User: The target is a helix-turn-helix DNA binding domain protein from Bongovirus: MAYRIDREGPTPDRNEVGNWIQTLPTALRNLARIARMYTDGGWLVEWHESDRAFTATLAHGHVKVTYRLVTQD

The starting binder is a nanobody: EVQLVESGGRLVRTGGSLRLSCAASGSISGIDLMGWFRQAPGKEREVVALIFTGDGKTWHADFVKGRFTISRDNAKNTVYLQMNSLKPEDTAVYYCAAFSFDPPSFYWGQGTQVTVSS

Predicted starting complex, target first:
Amino acid sequence: MAYRIDREGPTPDRNEVGNWIQTLPTALRNLARIARMYTDGGWLVEWHESDRAFTATLAHGHVKVTYRLVTQD
Amino acid sequence: EVQLVESGGRLVRTGGSLRLSCAASGSISGIDLMGWFRQAPGKEREVVALIFTGDGKTWHADFVKGRFTISRDNAKNTVYLQMNSLKPEDTAVYYCAAFSFDPPSFYWGQGTQVTVSS
Repeated sequence: MAYRIDREGPTPDRNEVGNWIQTLPTALRNLARIARMYTDGGWLVEWHESDRAFTATLAHGHVKVTYRLVTQD
Repeated sequence: EVQLVESGGRLVRTGGSLRLSCAASGSISGIDLMGWFRQAPGKEREVVALIFTGDGKTWHADFVKGRFTISRDNAKNTVYLQMNSLKPEDTAVYYCAAFSFDPPSFYWGQGTQVTVSS
């Protein structure tokens, strides 16, 4: 079972498909680290999908980015 | 690496005008978004205005709409905040910020003090 962190950017040209990660604990630590970077950067971070996704927003949602953990089929 | 240098903060009277500048240098090609934030004593830092570096779209907070305008000089990699009809409530340290999404990177200037007297 492998895991990946994907970004949906404020525009499609800022979308990114992440690299495969072998374990869930590592993937969750990486996701949390990215979320902390956004919080430290002054963005509002909200968690979703049982902490497997988060959104970061500025300007009351006018600028939004989403990170989501994806599982390999 | 990106460095941001703000300038232009000073003391001005209520109703006055002021223009802040933020010069960006270093590895600036990856910056997707720039903006101005402010923090008054005892308050949380808040977003004032944003500009996308790609298409130049802007956003302004409701509390400054009609009074402040963000703009960018494409040739100089400099972002401005034109501040008109200043009020004592606008007194704060103003910070320039720059954001990249790939990889996520967040840069802040050291701030410039704006003081609006009665």

Where do they meet?

Reply: All structures and outcomes here are computed predictions, not measurements. Numbering is sequential along each chain, not an antibody scheme.

In the binder's CDR3, Phe101 sits among target Pro10, Arg14, Tyr38 and Trp43, while Phe106 lies against target Met37, Tyr38, Gly41 and Trp43. CDR1's Asp32 forms a salt bridge with target Arg14, and CDR2 and framework residues cover target Leu58, Ala59, His62 and Val63. Each variant is compared with its parent, the best design so far.

User: How would the binder fare with aspartate 102 to arginine?

Reply: Likely on par with the parent. This CDR3 aspartate lies near target Glu16, and arginine lies near target Arg7, perhaps trading one repulsion for another.

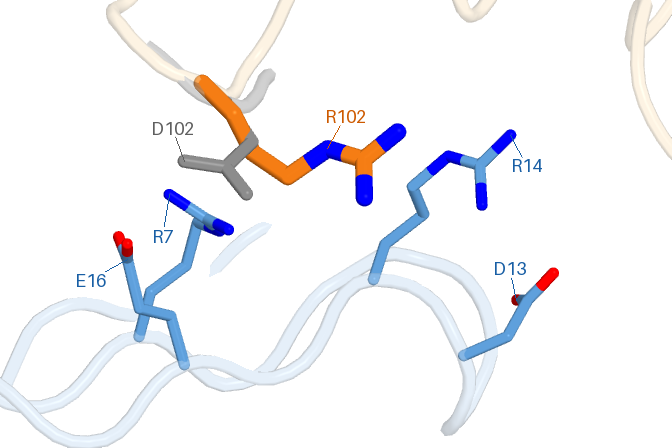
Aspartate 102 (gray) to arginine (orange), with target Arg7, Arg14 and Glu16 (blue). Each close-up shows one of several predicted models, with close polar atoms joined by dashes; the description keeps to bonds found in a majority of the models.

User: True or false: proline 104 to threonine weakens binding.

Reply: False; predicted binding barely shifts. This CDR3 position keeps target Tyr38 and adds contact with Met37 and a hydrogen bond to Tyr67, without evident benefit.

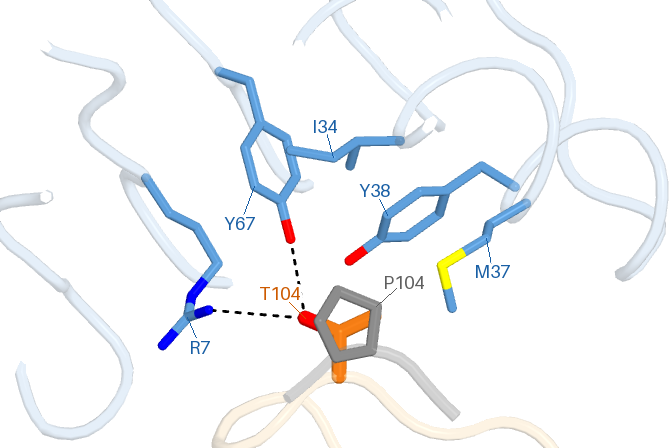
Proline 104 to threonine, with target Met37, Tyr38 and Tyr67.

User: I'm worried phenylalanine 52 to serine might wreck binding. Should I be?

Reply: No, it seems to leave predicted binding alone. The CDR2 ring rests on target Pro10 and Val63, whereas serine makes no lasting contact, so that packing appears dispensable.

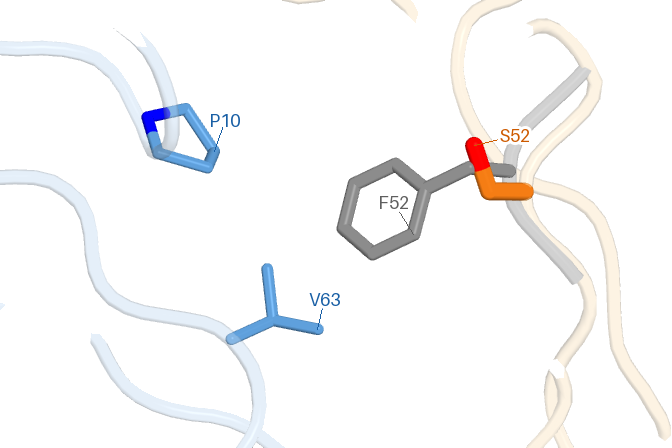
Phenylalanine 52 to serine, with target Pro10 and Val63.

User: How would leucine 33 to phenylalanine plus proline 104 to isoleucine compare?

Reply: Likely level with the parent. In CDR1, Phe33 adds target Leu58 to Trp43 and Val63, while Ile104 adds target Met37 to Tyr38. Binder Phe52 loses target Pro10, and the extra bulk brings no net gain.

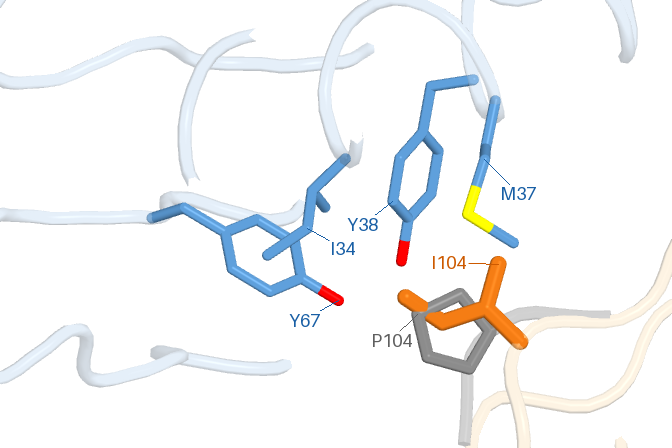
Proline 104 to isoleucine, with target Ile34, Met37 and Tyr38.

User: True or false: phenylalanine 101 to glycine weakens binding.

Reply: True, predicted binding weakens. Glycine loses the packing against target Pro10, Arg14, Tyr38 and Trp43, and the backbone hydrogen bond to Arg7. Binder Ile31 and Asp32 gain contacts, apparently too little to replace the ring.

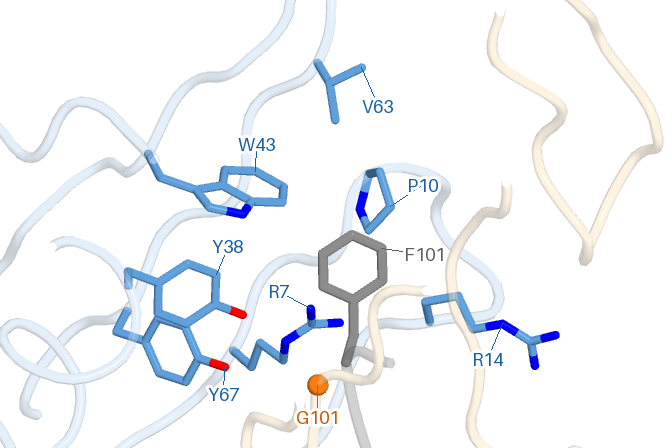
Phenylalanine 101 to glycine, with target Arg7, Pro10, Tyr38 and Trp43.

User: Should I worry about leucine 33 to isoleucine?

Reply: No, binding is expected to hold steady. Leucine lies against target Trp43 and Val63, while isoleucine only grazes Val63, suggesting a close fit here is optional.

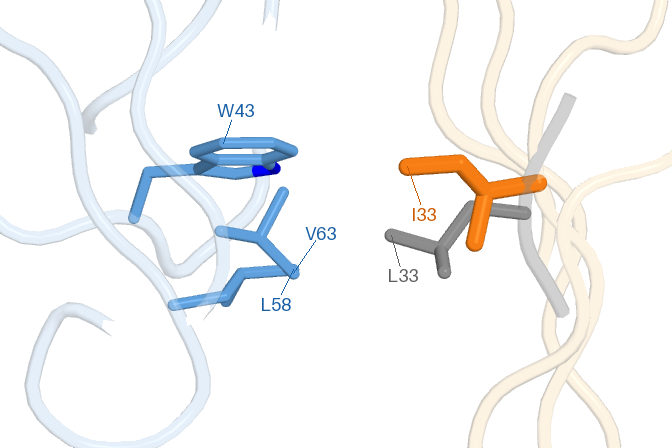
Leucine 33 to isoleucine, with target Trp43, Leu58 and Val63.

User: Were the binder to carry phenylalanine 52 to aspartate, how would it fare?

Reply: Likely better, and this variant becomes the parent. Packing against target Pro10 and Val63 gives way to a salt bridge with Arg14, which also gains a backbone hydrogen bond from binder Asp32. Serine removed the ring without benefit, so the negative charge probably makes the difference.

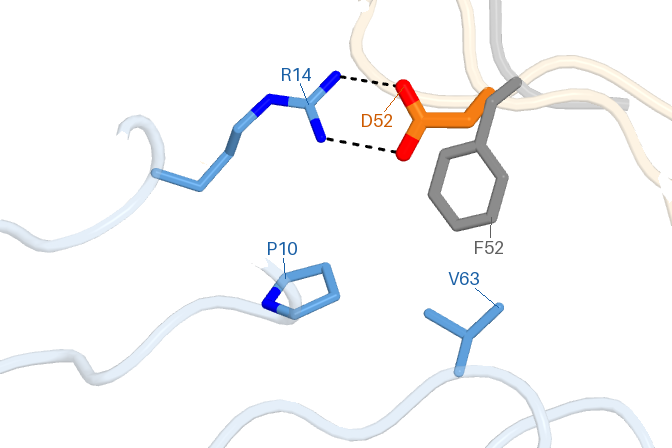
Phenylalanine 52 to aspartate, with target Pro10, Arg14 and Val63.

User: True or false: phenylalanine 106 to arginine weakens binding.

Reply: True, it is predicted to be far weaker. Arginine keeps target Gly41 and hydrogen bonds to the backbone of Asp40, but loses Met37, Tyr38 and Trp43. A charged side chain probably suits this hydrophobic patch poorly.

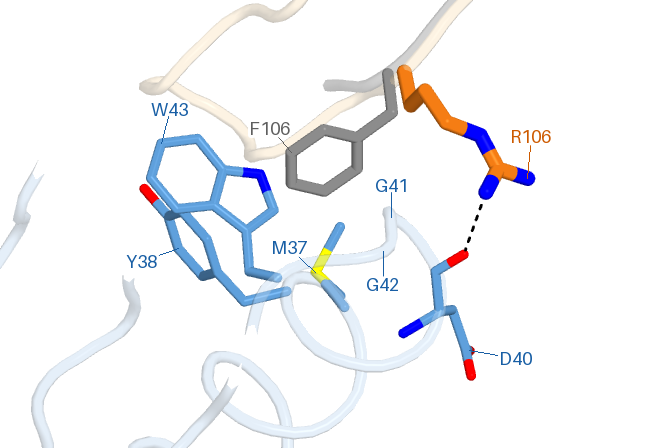
Phenylalanine 106 to arginine, with target Met37, Tyr38, Asp40 and Trp43.

User: Might phenylalanine 101 to valine wreck binding?

Reply: Yes, binding is predicted to worsen sharply. In this parent the ring touches target Arg7, Pro10, Arg14, Tyr38, Trp43 and Val65. Valine keeps the backbone hydrogen bond to Arg7 but packs only against Arg14, and seems too short to fill the pocket.

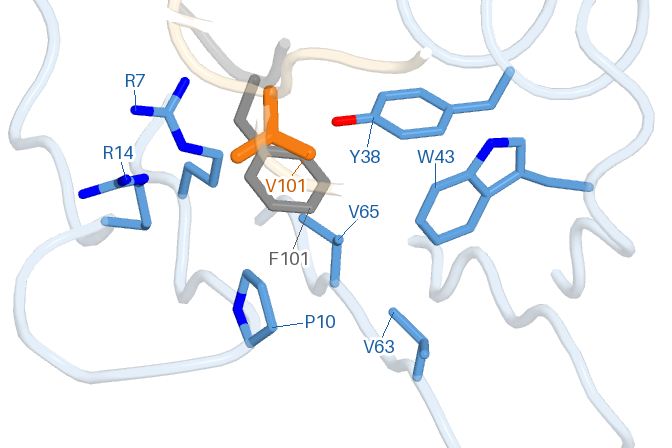
Phenylalanine 101 to valine, with target Arg7, Arg14, Trp43 and Val65.

User: How would glycine 54 to alanine plus phenylalanine 99 to serine fare?

Reply: Likely on par with the parent. CDR2 position 54 skims target Arg14 either way. In CDR3, Phe99 rests on target Trp43 and Leu58, while serine only brushes Trp43, so this ring appears expendable, at least in this pairing.

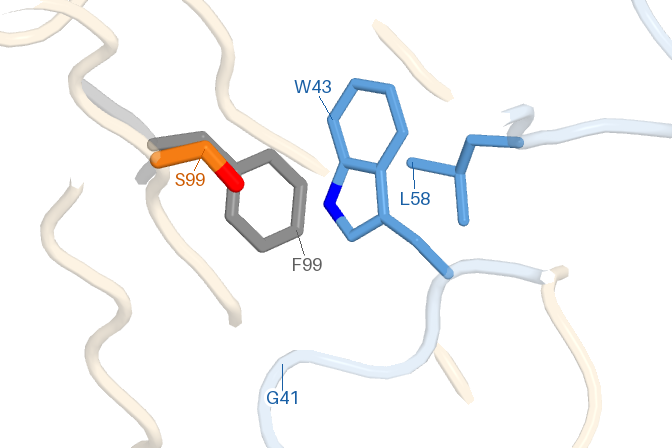
Phenylalanine 99 to serine, with target Gly41, Trp43 and Leu58.

User: True or false: leucine 50 to lysine plus phenylalanine 106 to tryptophan weakens binding.

Reply: True, predicted binding is far weaker. The parent's CDR2 Leu50 covers target Leu58, and its Phe106 covers the patch around target Tyr38, but the variant cannot be placed reliably, so its contacts are unknown. A buried charge or an oversized ring could be responsible; neither is isolated.

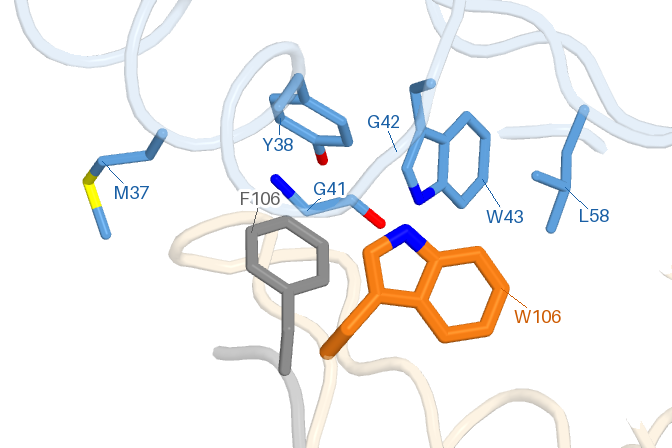
Phenylalanine 106 to tryptophan, overlaid on the parent's pose, with target Met37, Tyr38 and Trp43.

User: Is threonine 53 to isoleucine cause for worry?

Reply: No, predicted binding stays about the same. This CDR2 threonine scarcely reaches target Arg14 and isoleucine has no stable contact, so there seems little to lose.

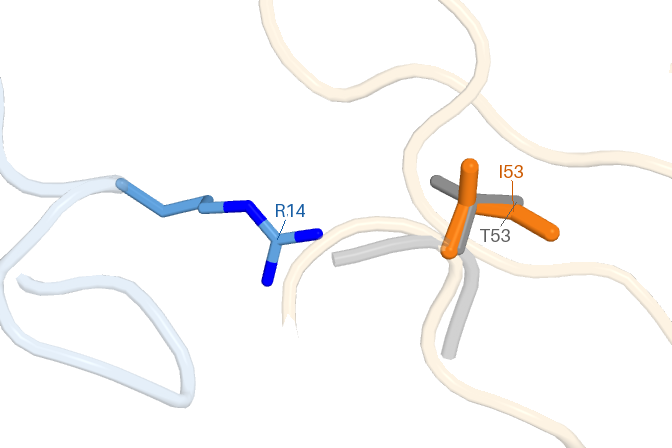
Threonine 53 to isoleucine, with target Arg14.

User: How would phenylalanine 101 to leucine compare?

Reply: Likely far worse than the parent. Leucine keeps the backbone hydrogen bond and target Pro10, Tyr38, Trp43 and Val65, but stops packing against Arg7 and Arg14. Binder Phe37 also loses target Leu58. With glycine and valine doing poorly too, the pocket probably favors a flat aromatic ring, which can lie against arginines.

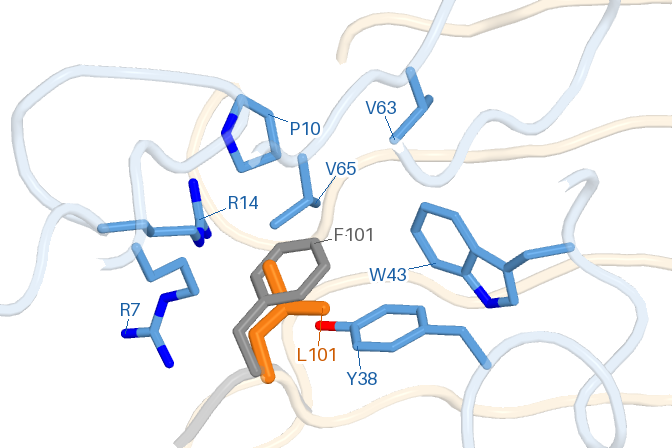
Phenylalanine 101 to leucine, with target Arg7, Arg14, Tyr38 and Trp43.

User: True or false: aspartate 102 to arginine weakens the current parent.

Reply: False; computed binding hardly moves. Arginine leaves target Glu16, rests on Arg14 and hydrogen bonds to the backbones of Asp13 and Asn15. Repulsion from target Arg7 may offset those gains.

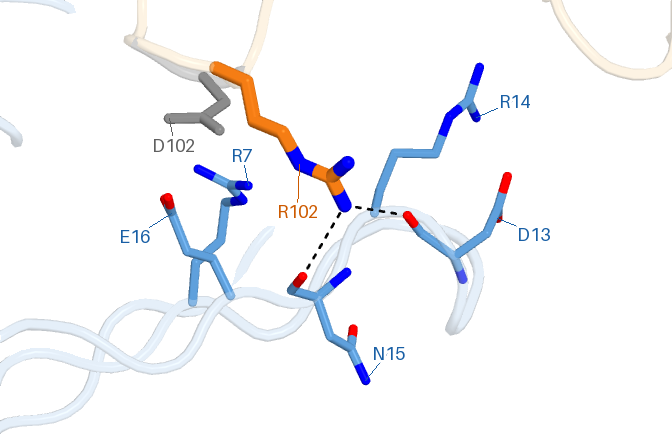
Aspartate 102 to arginine, with target Arg7, Asp13, Arg14 and Asn15.

User: I'm worried about proline 103 to glycine. Should I be?

Reply: No, it is predicted to enhance binding, and this variant becomes the parent. The CDR3 proline has no steady contact and glycine only grazes target Met37, but binder Pro104 now settles against that methionine. A more flexible loop may fit the helix better, though reaching Met37 did not help earlier variants, so the contacts don't fully explain this.

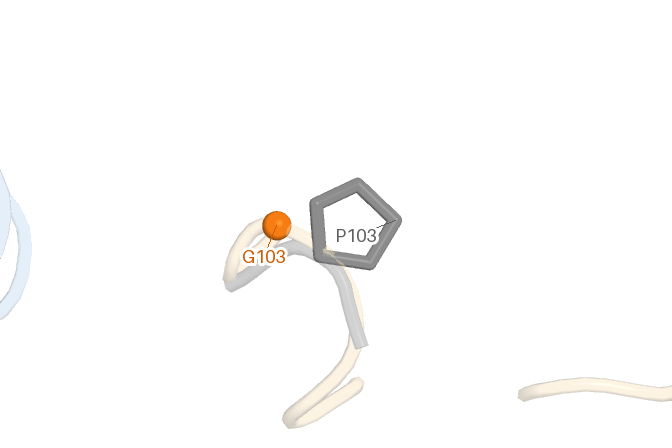
Proline 103 to glycine, with no target residue close enough to show.

User: How would aspartate 55 to tyrosine plus aspartate 102 to arginine fare?

Reply: Likely on par with the parent. CDR2's Asp55 has no lasting contact, whereas tyrosine lies along target Thr11, Asp13 and Arg14 and hydrogen bonds to Asp13. Arg102 sheds the like-charge pairing with target Glu16 and just brushes Arg7. The added contacts bring no clear gain.

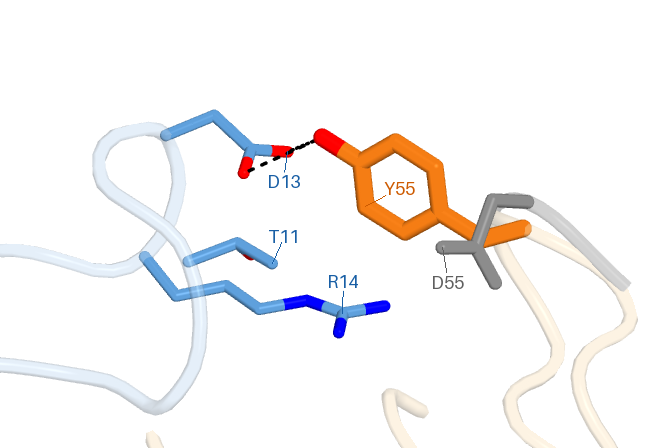
Aspartate 55 to tyrosine, with target Thr11, Asp13 and Arg14.

User: True or false: phenylalanine 106 to leucine weakens binding.

Reply: True, predicted binding weakens. Leucine retains target Gly41 but, like arginine, loses Met37, Tyr38 and Trp43. Hydrophobicity alone seems insufficient without the ring's reach.

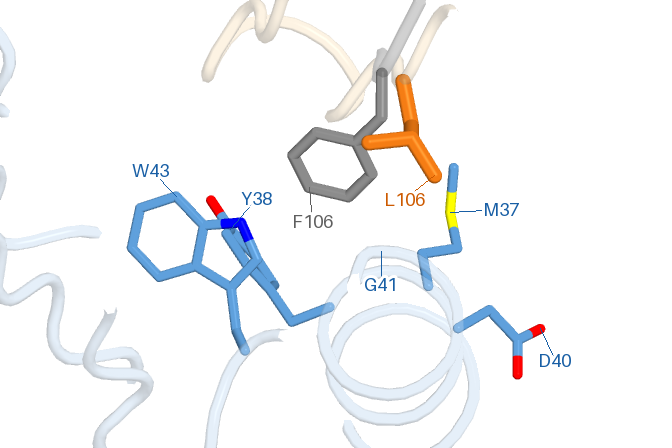
Phenylalanine 106 to leucine, with target Met37, Tyr38, Gly41 and Trp43.

User: Could lysine 57 to glutamine wreck binding?

Reply: No, it is expected to leave binding alone. Neither side chain at this CDR2 position makes steady contact with the target.

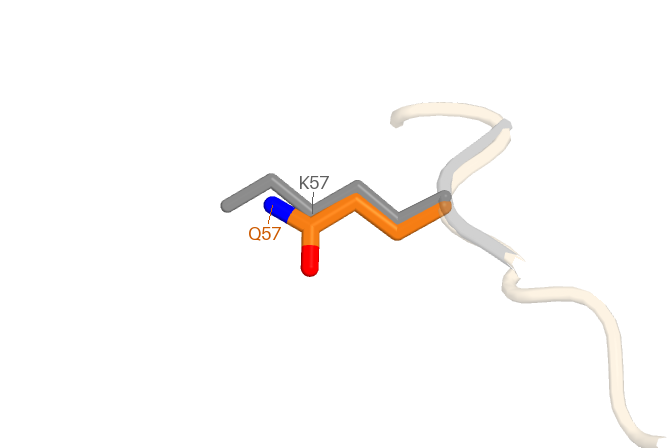
Lysine 57 to glutamine, with no target residue close enough to show.

User: Were the binder to carry aspartate 55 to tyrosine and serine 100 to arginine, how would it fare?

Reply: Likely better, and both replacements are kept. Tyr55 again adds packing along target Thr11, Asp13 and Arg14 and a hydrogen bond to Asp13. CDR3 position 100 has no stable contact before or after. Binder Pro104 gains target Ile34 and binder Trp108 gains target Gly41, while binder Phe106 loses target Trp43. Neither replacement can take sole credit, especially as Tyr55 brought no gain alongside Arg102.

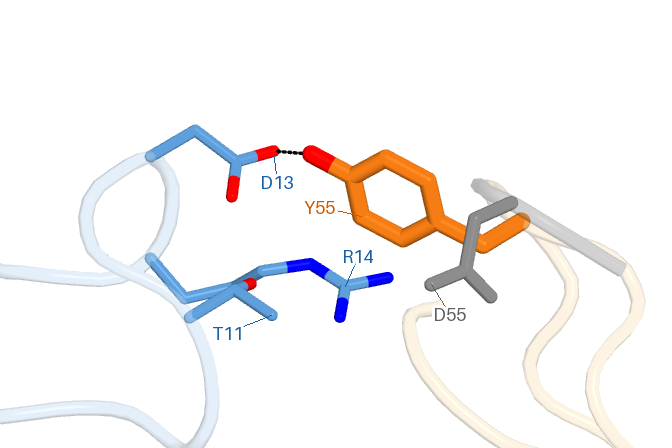
Aspartate 55 to tyrosine, beside target Thr11, Asp13 and Arg14.

User: Which design is best overall?

Reply: The one combining phenylalanine 52 to aspartate, aspartate 55 to tyrosine, serine 100 to arginine and proline 103 to glycine. It is predicted to bind far better than the start, with a confidently modelled interface.

Its sequence is: EVQLVESGGRLVRTGGSLRLSCAASGSISGIDLMGWFRQAPGKEREVVALIDTGYGKTWHADFVKGRFTISRDNAKNTVYLQMNSLKPEDTAVYYCAAFRFDGPSFYWGQGTQVTVSS

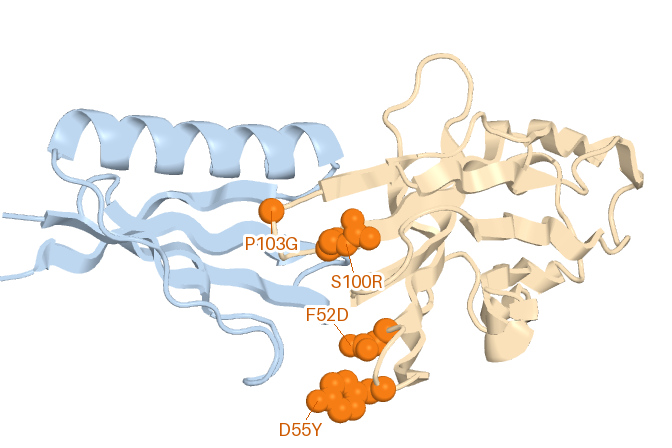
The final complex, with the target pale blue, the binder pale orange and changed side chains as orange spheres.

User: What does this target want from a binder?

Reply: The predictions favor two CDR3 phenylalanines: Phe101 in the pocket lined by target Arg7, Pro10, Arg14 and Trp43, and Phe106 against target Met37, Tyr38 and Gly41. They also favor aspartate at binder position 52, joining Asp32 around target Arg14, a flexible glycine at 103, and Tyr55 together with Arg100.

Binder positions 33, 53, 57, 102 and 104 tolerate the replacements tried without improving, so extra contacts alone promise little. The predictions argue against smaller, nonaromatic side chains at 101, leucine or arginine at 106, and lysine at 50 combined with tryptophan at 106.